A binder for this site on the polymer-forming cytoskeletal protein of an Acidobacteriota bacterium faced a mixed chemical problem: a strand offering backbone hydrogen bonds, with basic and hydrophobic side chains in alternation, lay beside a largely nonpolar surface. All structures and binding outcomes described here were predicted computationally, not measured.

The target sequence was: MKLRLRTADQVLGFLDKGTNVTGELEFTGTLRIDGNFHGSISTGDMLIIGEHALVHADIKVGEIEIHGQIFGRVEAKRRLEISASGRVRGDICTPVLLVNAGAVLDGRIEMAGDASQDITVATPPIAEQQNSRREEN

The starting minibinder, of 69 residues, was: SNNGVKRETVVFNLAVLRDDRRIDERVDRFVDAAGPPEPEEMKRVLKTFVKRQRDAGAKRVELELEVKN

Structure prediction before any mutation:
């Protein structure tokens, strides 16, 4: 089952808490998921995973905010944010990653994409020192 | 496609479609036309979604559903 939604640029819930959908979801605009989803999700735009959501999926989005739980691979072409309540188990690929205090990320991180302005993850060779990032200006 | 898939598309003009019963009927028909045996849950999910779009002032919603046999 593949579902394609085209909506205005409003933030609207798709799956209410306690609902279950399995399949492929494609949409435009901003969509929030608050229920349980299995399969794949694709958009060039924004996805919000609500605090009560459980998502087992391969996710390819422009931007994503994660307040609930994800099991799978997440590719965000522009930005991925994990809130304090967010829990991600699996792999992440994004040029911009924001992890708030309290978030859990259990998996691998690839910093890639066109919008990557921070080759910041480039650790100094062998003689690394954790405070080298603290260089001002 | 005749490769074992059934595809349906529906467009809701929400500027004029204010009646919940008519939205419900159109969602029911849309899901039924896409094929089998799935489910009252998908109908309920899509009815809620379409009504939320209308209540938030959206003028148009397009849904496409593809079901593999």
């Amino acid at each position: 089952m593949k579902l394609r939604l085209r909506t205005a640029d409003q933030v609207l819930g798709f799956l209410d808490k306690g609902t279950n959908v399995t399949g492929e979801l494609e949409f435009t605009g901003t969509l929030r998921i608050d229920g349980n989803f299995h399969g794949s999700i694709s958009t060039g735009d924004m996805l919000i995973i609500g605090e009560h959501a459980l998502v087992h999926a391969d996710i390819k989005v422009g931007e994503i905010e994660i307040h609930g739980q994800i099991f799978g691979r997440v590719e965000a072409k522009r930005r991925l944010e994990i809130s304090a309540s967010g829990r991600v188990r699996g792999d992440i690929c994004t040029p911009v990653l924001l992890v708030n205090a309290g978030a859990v990320l259990d998996g691998r991180i690839e910093m890639a994409g066109d919008a990557s302005q921070d080759i910041t993850v480039a650790t100094p060779p062998i003689a690394e020192q954790q405070n080298s990032r603290r260089e001002e200006n | 496609s005749n490769n074992g898939v059934k595809r349906e598309t529906v467009v809701f003009n929400l500027a004029v479609l204010r009646d919940d019963r008519r939205i419900d009927e159109r969602v029911d028909r849309f899901v039924d036309a896409a094929g089998p045996p799935e489910p009252e849950e998908m109908k309920r999910v899509l009815k809620t979604f379409v009504k939320r779009q209308r209540d938030a002032g959206a003028k148009r919603v397009e849904l496409e559903l593809e079901v593999k046999n």

The binder's second strand paired with the target's from Lys2 to Arg6, and its second helix lay across the neighbouring surface. Each design was made from the best so far, called the working design.

The first design, Q53A/E64K, altered helical Gln53, which rested against target Leu12, and Glu64, whose backbone paired with target Arg4. This mutant was expected to bind far less avidly than the working design. No reliable bound arrangement emerged, and the substitutions' separate effects were unresolved.

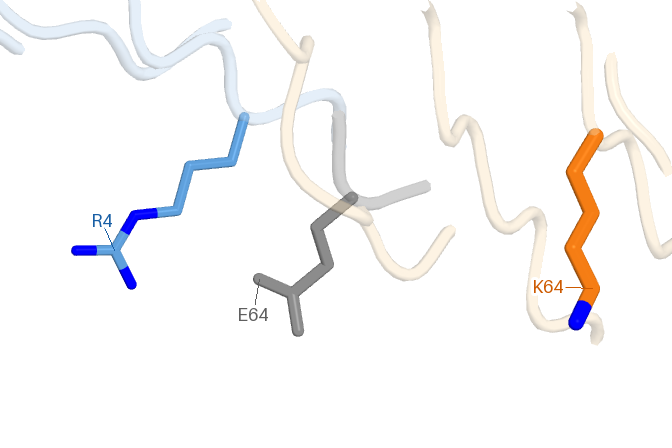
E64K is overlaid on the earlier pose near target Arg4, with the old side chain gray, the new orange and the target blue. Only one of the repeated predictions is pictured each time, with dashes for its possible hydrogen bonds; the description keeps to bonds found in a majority of the models.

Q53A alone shortened the side chain facing target Leu12. The variant looked, in prediction, like a far worse binder and could not be placed confidently. Glutamine apparently supplied something that alanine could not replace in this particular sequence.

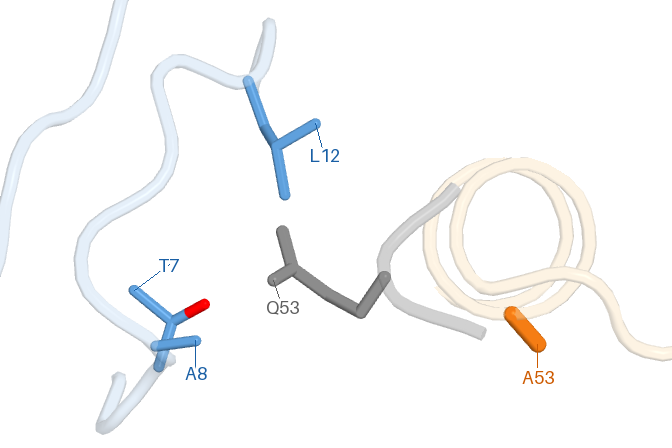
Q53A is overlaid on the earlier pose near target Thr7, Ala8 and Leu12.

R21A removed a first-helix arginine that made no consistent target contact. The predicted outcome was a gain, and R21A was carried forward. Ala21 also lacked such contact, but binder Glu64 now lay against target Arg4, suggesting an indirect effect of uncertain mechanism.

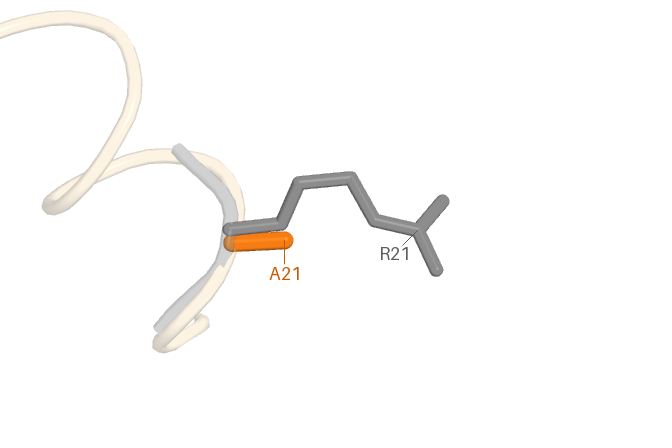
R21A is shown with no target residue near enough to draw.

F49Y/K51R changed second-helix Phe49, nestled against target Leu5, Phe14 and Leu31, and Lys51, which had no regular partner. Modelled binding worsened. Tyr49 kept the same neighbours, and Arg51 remained unengaged. A hydroxyl may be costly in such nonpolar surroundings, although neither substitution was isolated.

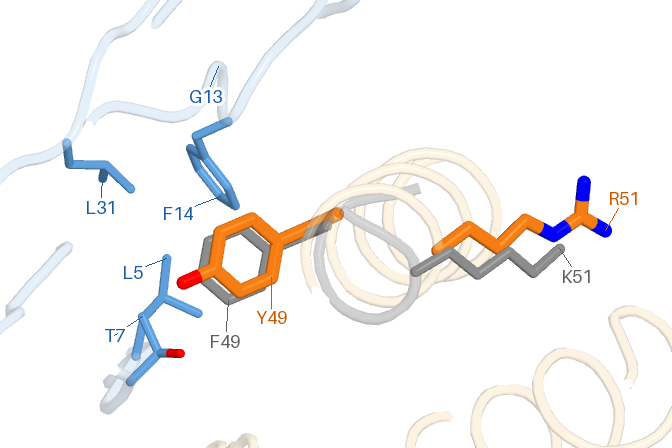
F49Y/K51R is shown with target Leu5, Phe14 and Leu31.

A56T/E62M replaced helical Ala56, which grazed target Gln10 and Leu12, and strand residue Glu62, which met target Arg6 through backbone pairing, packing and a salt bridge. Of variant and working design, the better predicted binder was the working design. Thr56 reached Leu12, and Met62 retained pairing and packing, but the salt bridge vanished, as did a hydrogen bond from binder Gln53 to target Thr7. Either loss could have contributed.

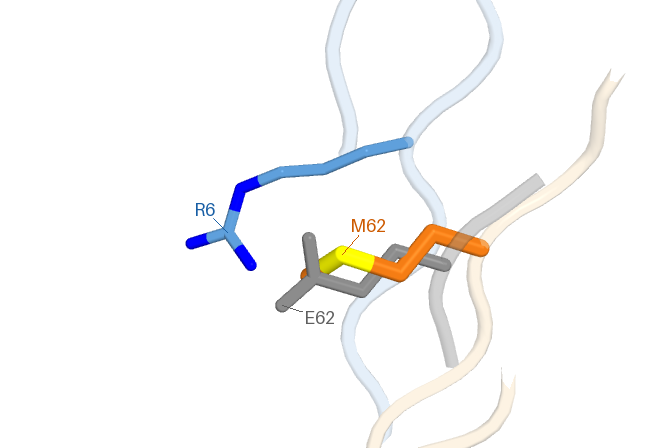
E62M is shown beside target Arg6.

E38D/E64S shortened Glu38, a loop residue without persistent target contact, and Glu64, now salt-bridged to target Arg4. The mutant was expected to bind much less avidly, and its placement was uncertain. Losing the charge pair was a plausible cause, though E38D could not be excluded.

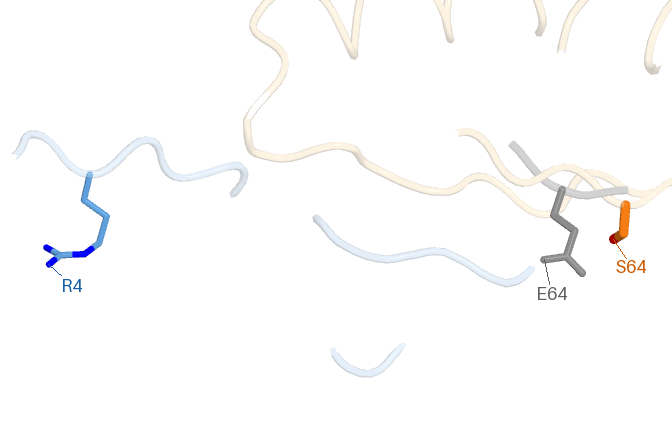
E64S is shown beside target Arg4.

L46F/L65W enlarged helical Leu46, which contacted target Leu3, and strand residue Leu65, which contacted target Met1 and Leu3. The modelled variant looked like a far poorer binder, with no dependable complex. Either ring may have crowded the space around Leu3.

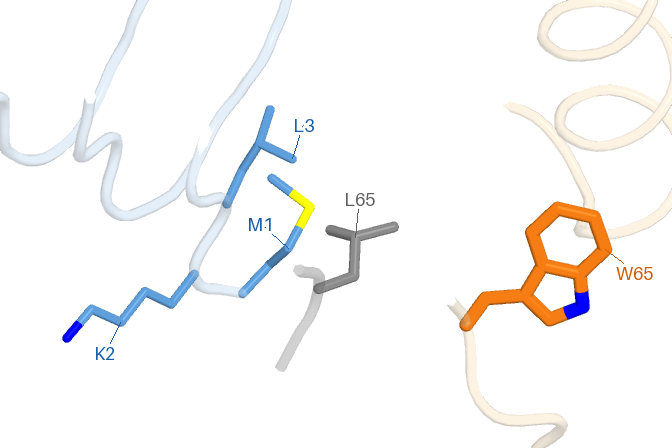
L65W is overlaid on the earlier pose near target Met1, Lys2 and Leu3.

R52Y replaced a helical arginine that hydrogen-bonded to the target's Gly13 backbone and formed a salt bridge with its Asp16. Against the working design, the computed outcome was a loss. Tyr52 only brushed target Leu12 and Gly13, and its neutral ring presumably could not replace those polar interactions.

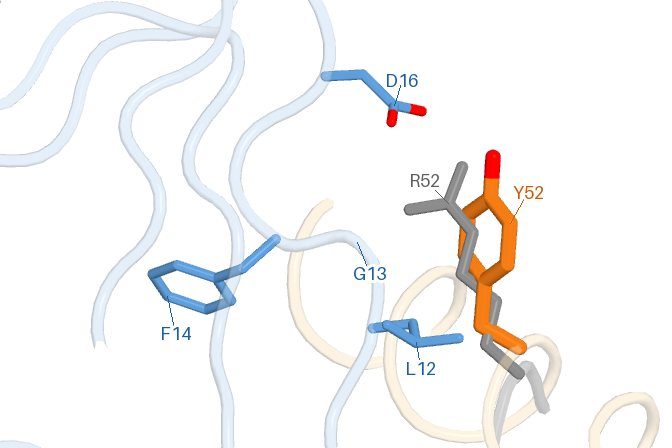
R52Y is shown with target Leu12, Gly13 and Asp16.

P37A changed a loop proline in marginal contact with target Met1. Predicted binding weakened. Ala37 made no lasting contact, but so small a difference explained little; proline may instead have stiffened the loop before the second helix.

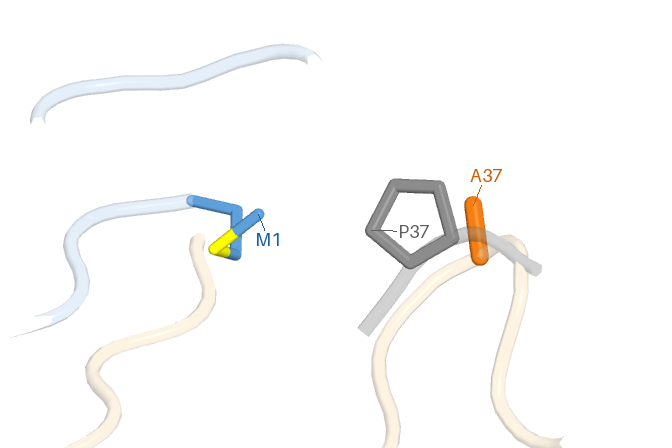
P37A is shown near target Met1.

A56Y/L65W placed aromatics at Ala56, on the fringe of target Gln10 and Leu12, and Leu65, against target Met1 and Leu3. The better predicted binder was, by far, the working design. The variant found no convincing position. Excess bulk was again plausible, although tryptophan was never tested alone.

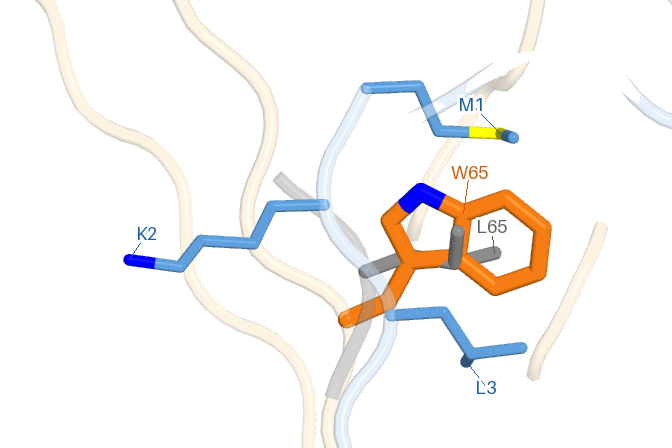
L65W is shown with target Met1, Lys2 and Leu3.

V45H altered a helical valine seated against target Phe14 and Leu15. The mutant was expected to bind far less avidly, and no reliable complex resulted. The larger, polar imidazole probably suited this hydrophobic patch poorly.

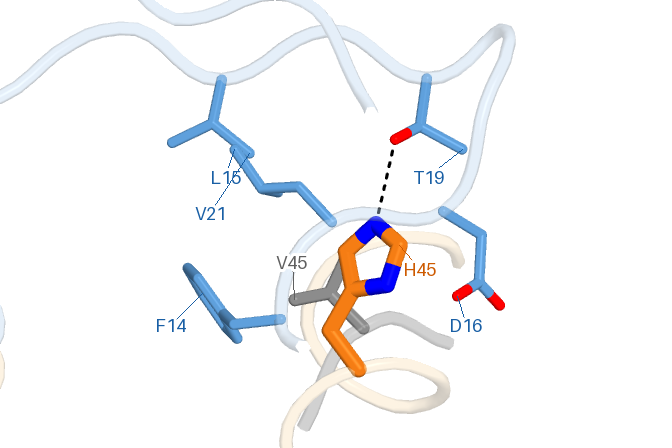
V45H is shown with target Phe14, Leu15 and Thr19.

R52L/L65G removed the arginine bonded to target Gly13 and Asp16 and the leucine covering target Met1 and Leu3. In prediction, the variant looked like a much worse binder, of uncertain orientation. Lost charge, lost packing and glycine's flexibility within a strand could each have mattered.

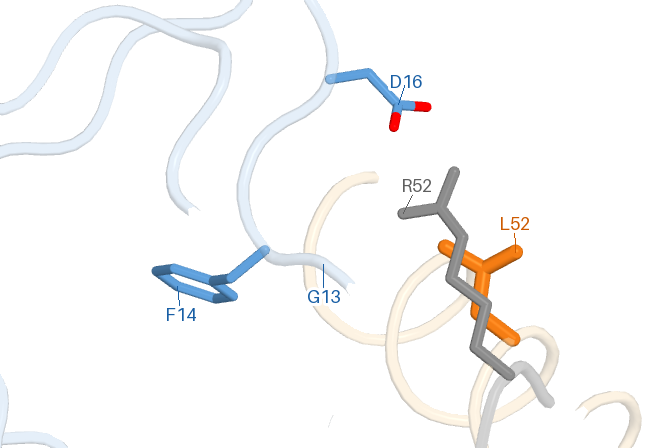
R52L is shown with target Gly13, Phe14 and Asp16.

V61M/L65P changed the pairing strand at Val61, which skimmed target Arg6, and Leu65, beside target Met1 and Leu3. The computed outcome was a large loss, with no trustworthy placement. Proline lacks an amide hydrogen and may have distorted the strand, though the role of Met61 was unknown.

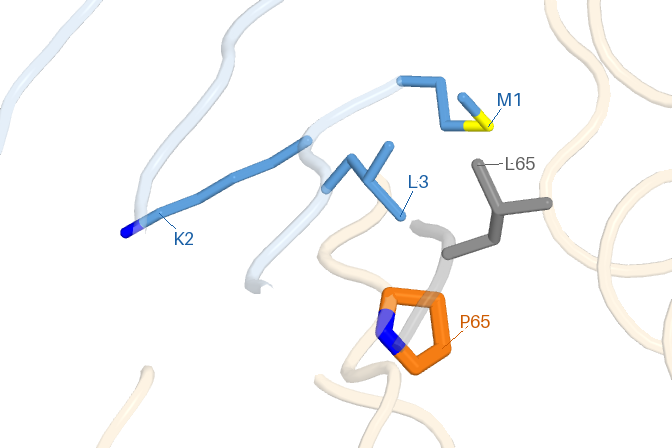
L65P is shown with target Met1, Lys2 and Leu3.

Q53A/L65M replaced Gln53, which hydrogen-bonded to target Thr7 and touched target Leu12, and Leu65, against target Met1 and Leu3. Predicted binding improved greatly, and both substitutions joined R21A in the working design. Ala53 still met Leu12, Met65 kept leucine's partners, and binder Phe49 now reached Leu12 too. Flexible methionine may have let the surfaces settle together around the smaller alanine. Because Q53A alone had fared badly, its effect apparently depended on Met65, Ala21 or both; L65M was never isolated.

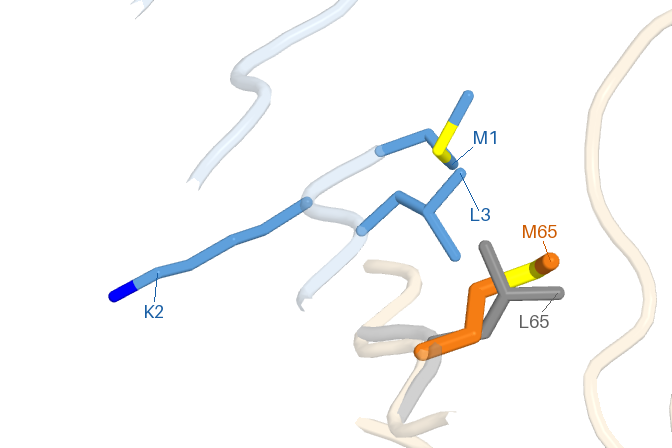
L65M is shown with target Met1, Lys2 and Leu3.

L63D introduced an acid at a strand leucine that lightly touched target Arg4 and Leu5. Of the two, the working design was much the better predicted binder. The variant could not be positioned reliably. The slight contacts did not explain this, but leucine may have supported the binder's own core.

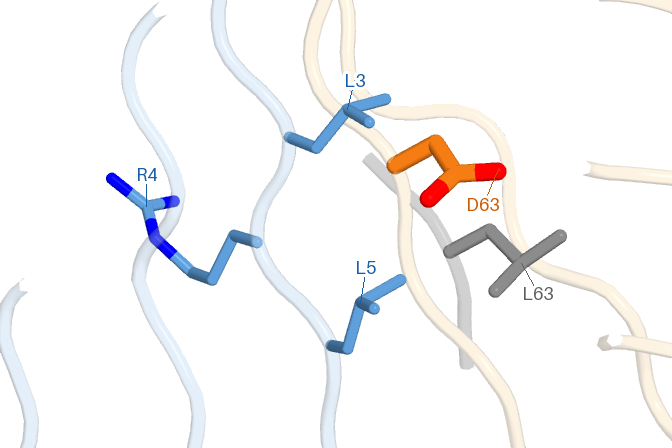
L63D is shown with target Leu3, Arg4 and Leu5.

R52N/E66L changed Arg52, engaged with target Gly13 and Asp16, and Glu66, backbone-paired with target Lys2. The mutant was expected to bind far less avidly. Leu66 preserved the pairing, whereas Asn52 only grazed target Leu12, Gly13 and Asp16, and binder Arg7 came close to target Arg4. The missing salt bridge and new repulsion were likely contributors, though the substitutions were not separated.

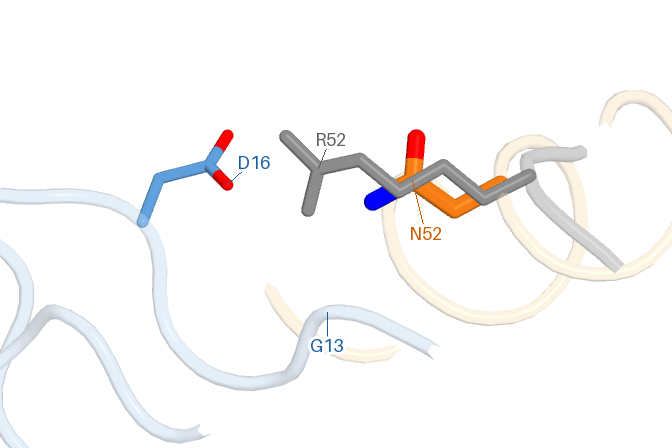
R52N is shown with target Gly13 and Asp16.

K59S/R60E altered Lys59, a loop residue with no stable target contact, and strand residue Arg60, at the margin of target Arg6, Thr7 and Ala8. The modelled variant looked neither better nor worse, and the working design was retained. Ser59 remained unengaged and Glu60 skimmed Arg6 and Thr7, suggesting that charge mattered little here.

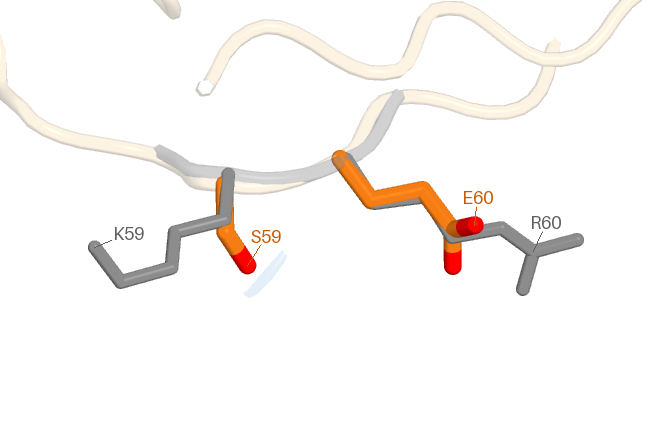
K59S/R60E is shown with no target residue near enough to draw.

E62W replaced the glutamate salt-bridged to target Arg6. The predicted outcome was a loss. Trp62 maintained backbone pairing and packing but not the bridge, and binder Arg7 approached target Arg4. As with methionine, nonpolar contact seemed a poor replacement for complementary charge.

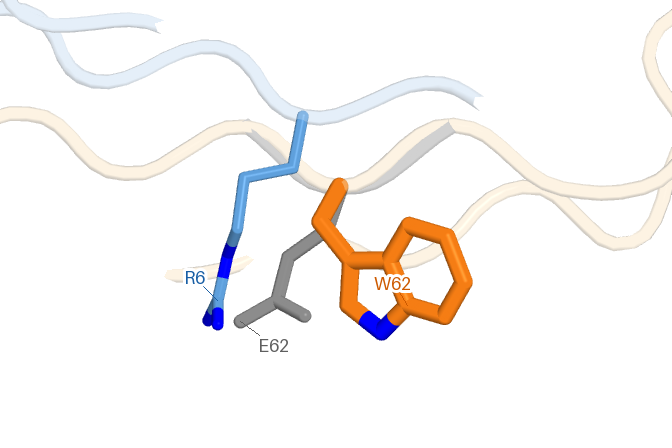
E62W is shown beside target Arg6.

The best design overall, R21A/Q53A/L65M, had a confidently modelled interface and was predicted to bind far better than the start. Its sequence was: SNNGVKRETVVFNLAVLRDDARIDERVDRFVDAAGPPEPEEMKRVLKTFVKRARDAGAKRVELEMEVKN

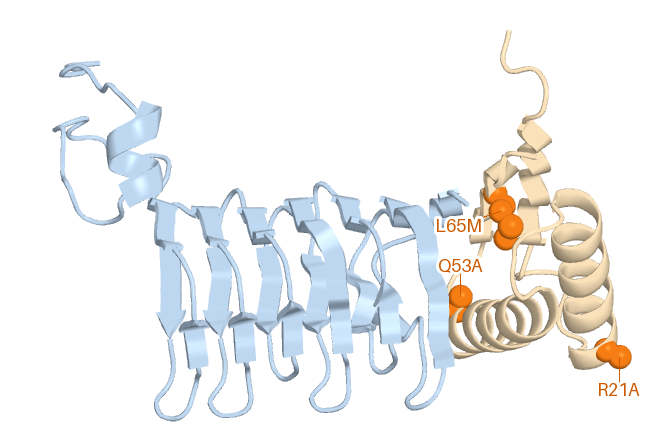
The final complex is shown with the target pale blue, the binder pale orange and the substituted side chains as orange spheres.

Taken together, the predictions favored a binder strand that paired through positions 62, 64 and 66 with target Arg6, Arg4 and Lys2, with glutamates facing the arginines. Between these they favored leucine at 63 and a flexible, nonaromatic hydrophobic residue at 65 against target Met1 and Leu3. The best combination was Met65 with Ala53, on a background carrying Ala21 away from the interface.

On the binder's helix, the predictions favored compact Val45 against target Phe14 and Leu15, nonpolar Phe49 among target Leu5, Leu12, Phe14 and Leu31, and Arg52 reaching target Gly13 and Asp16, with Pro37 kept in the preceding loop. Binder Glu41, Met42 and Leu46 also carried contacts, but were not tested individually. The changes to avoid, several inferred only from paired substitutions, were removing the charges at 52, 62 or 64, adding polarity at 45, 49 or 63, and placing tryptophan, glycine or proline at 65.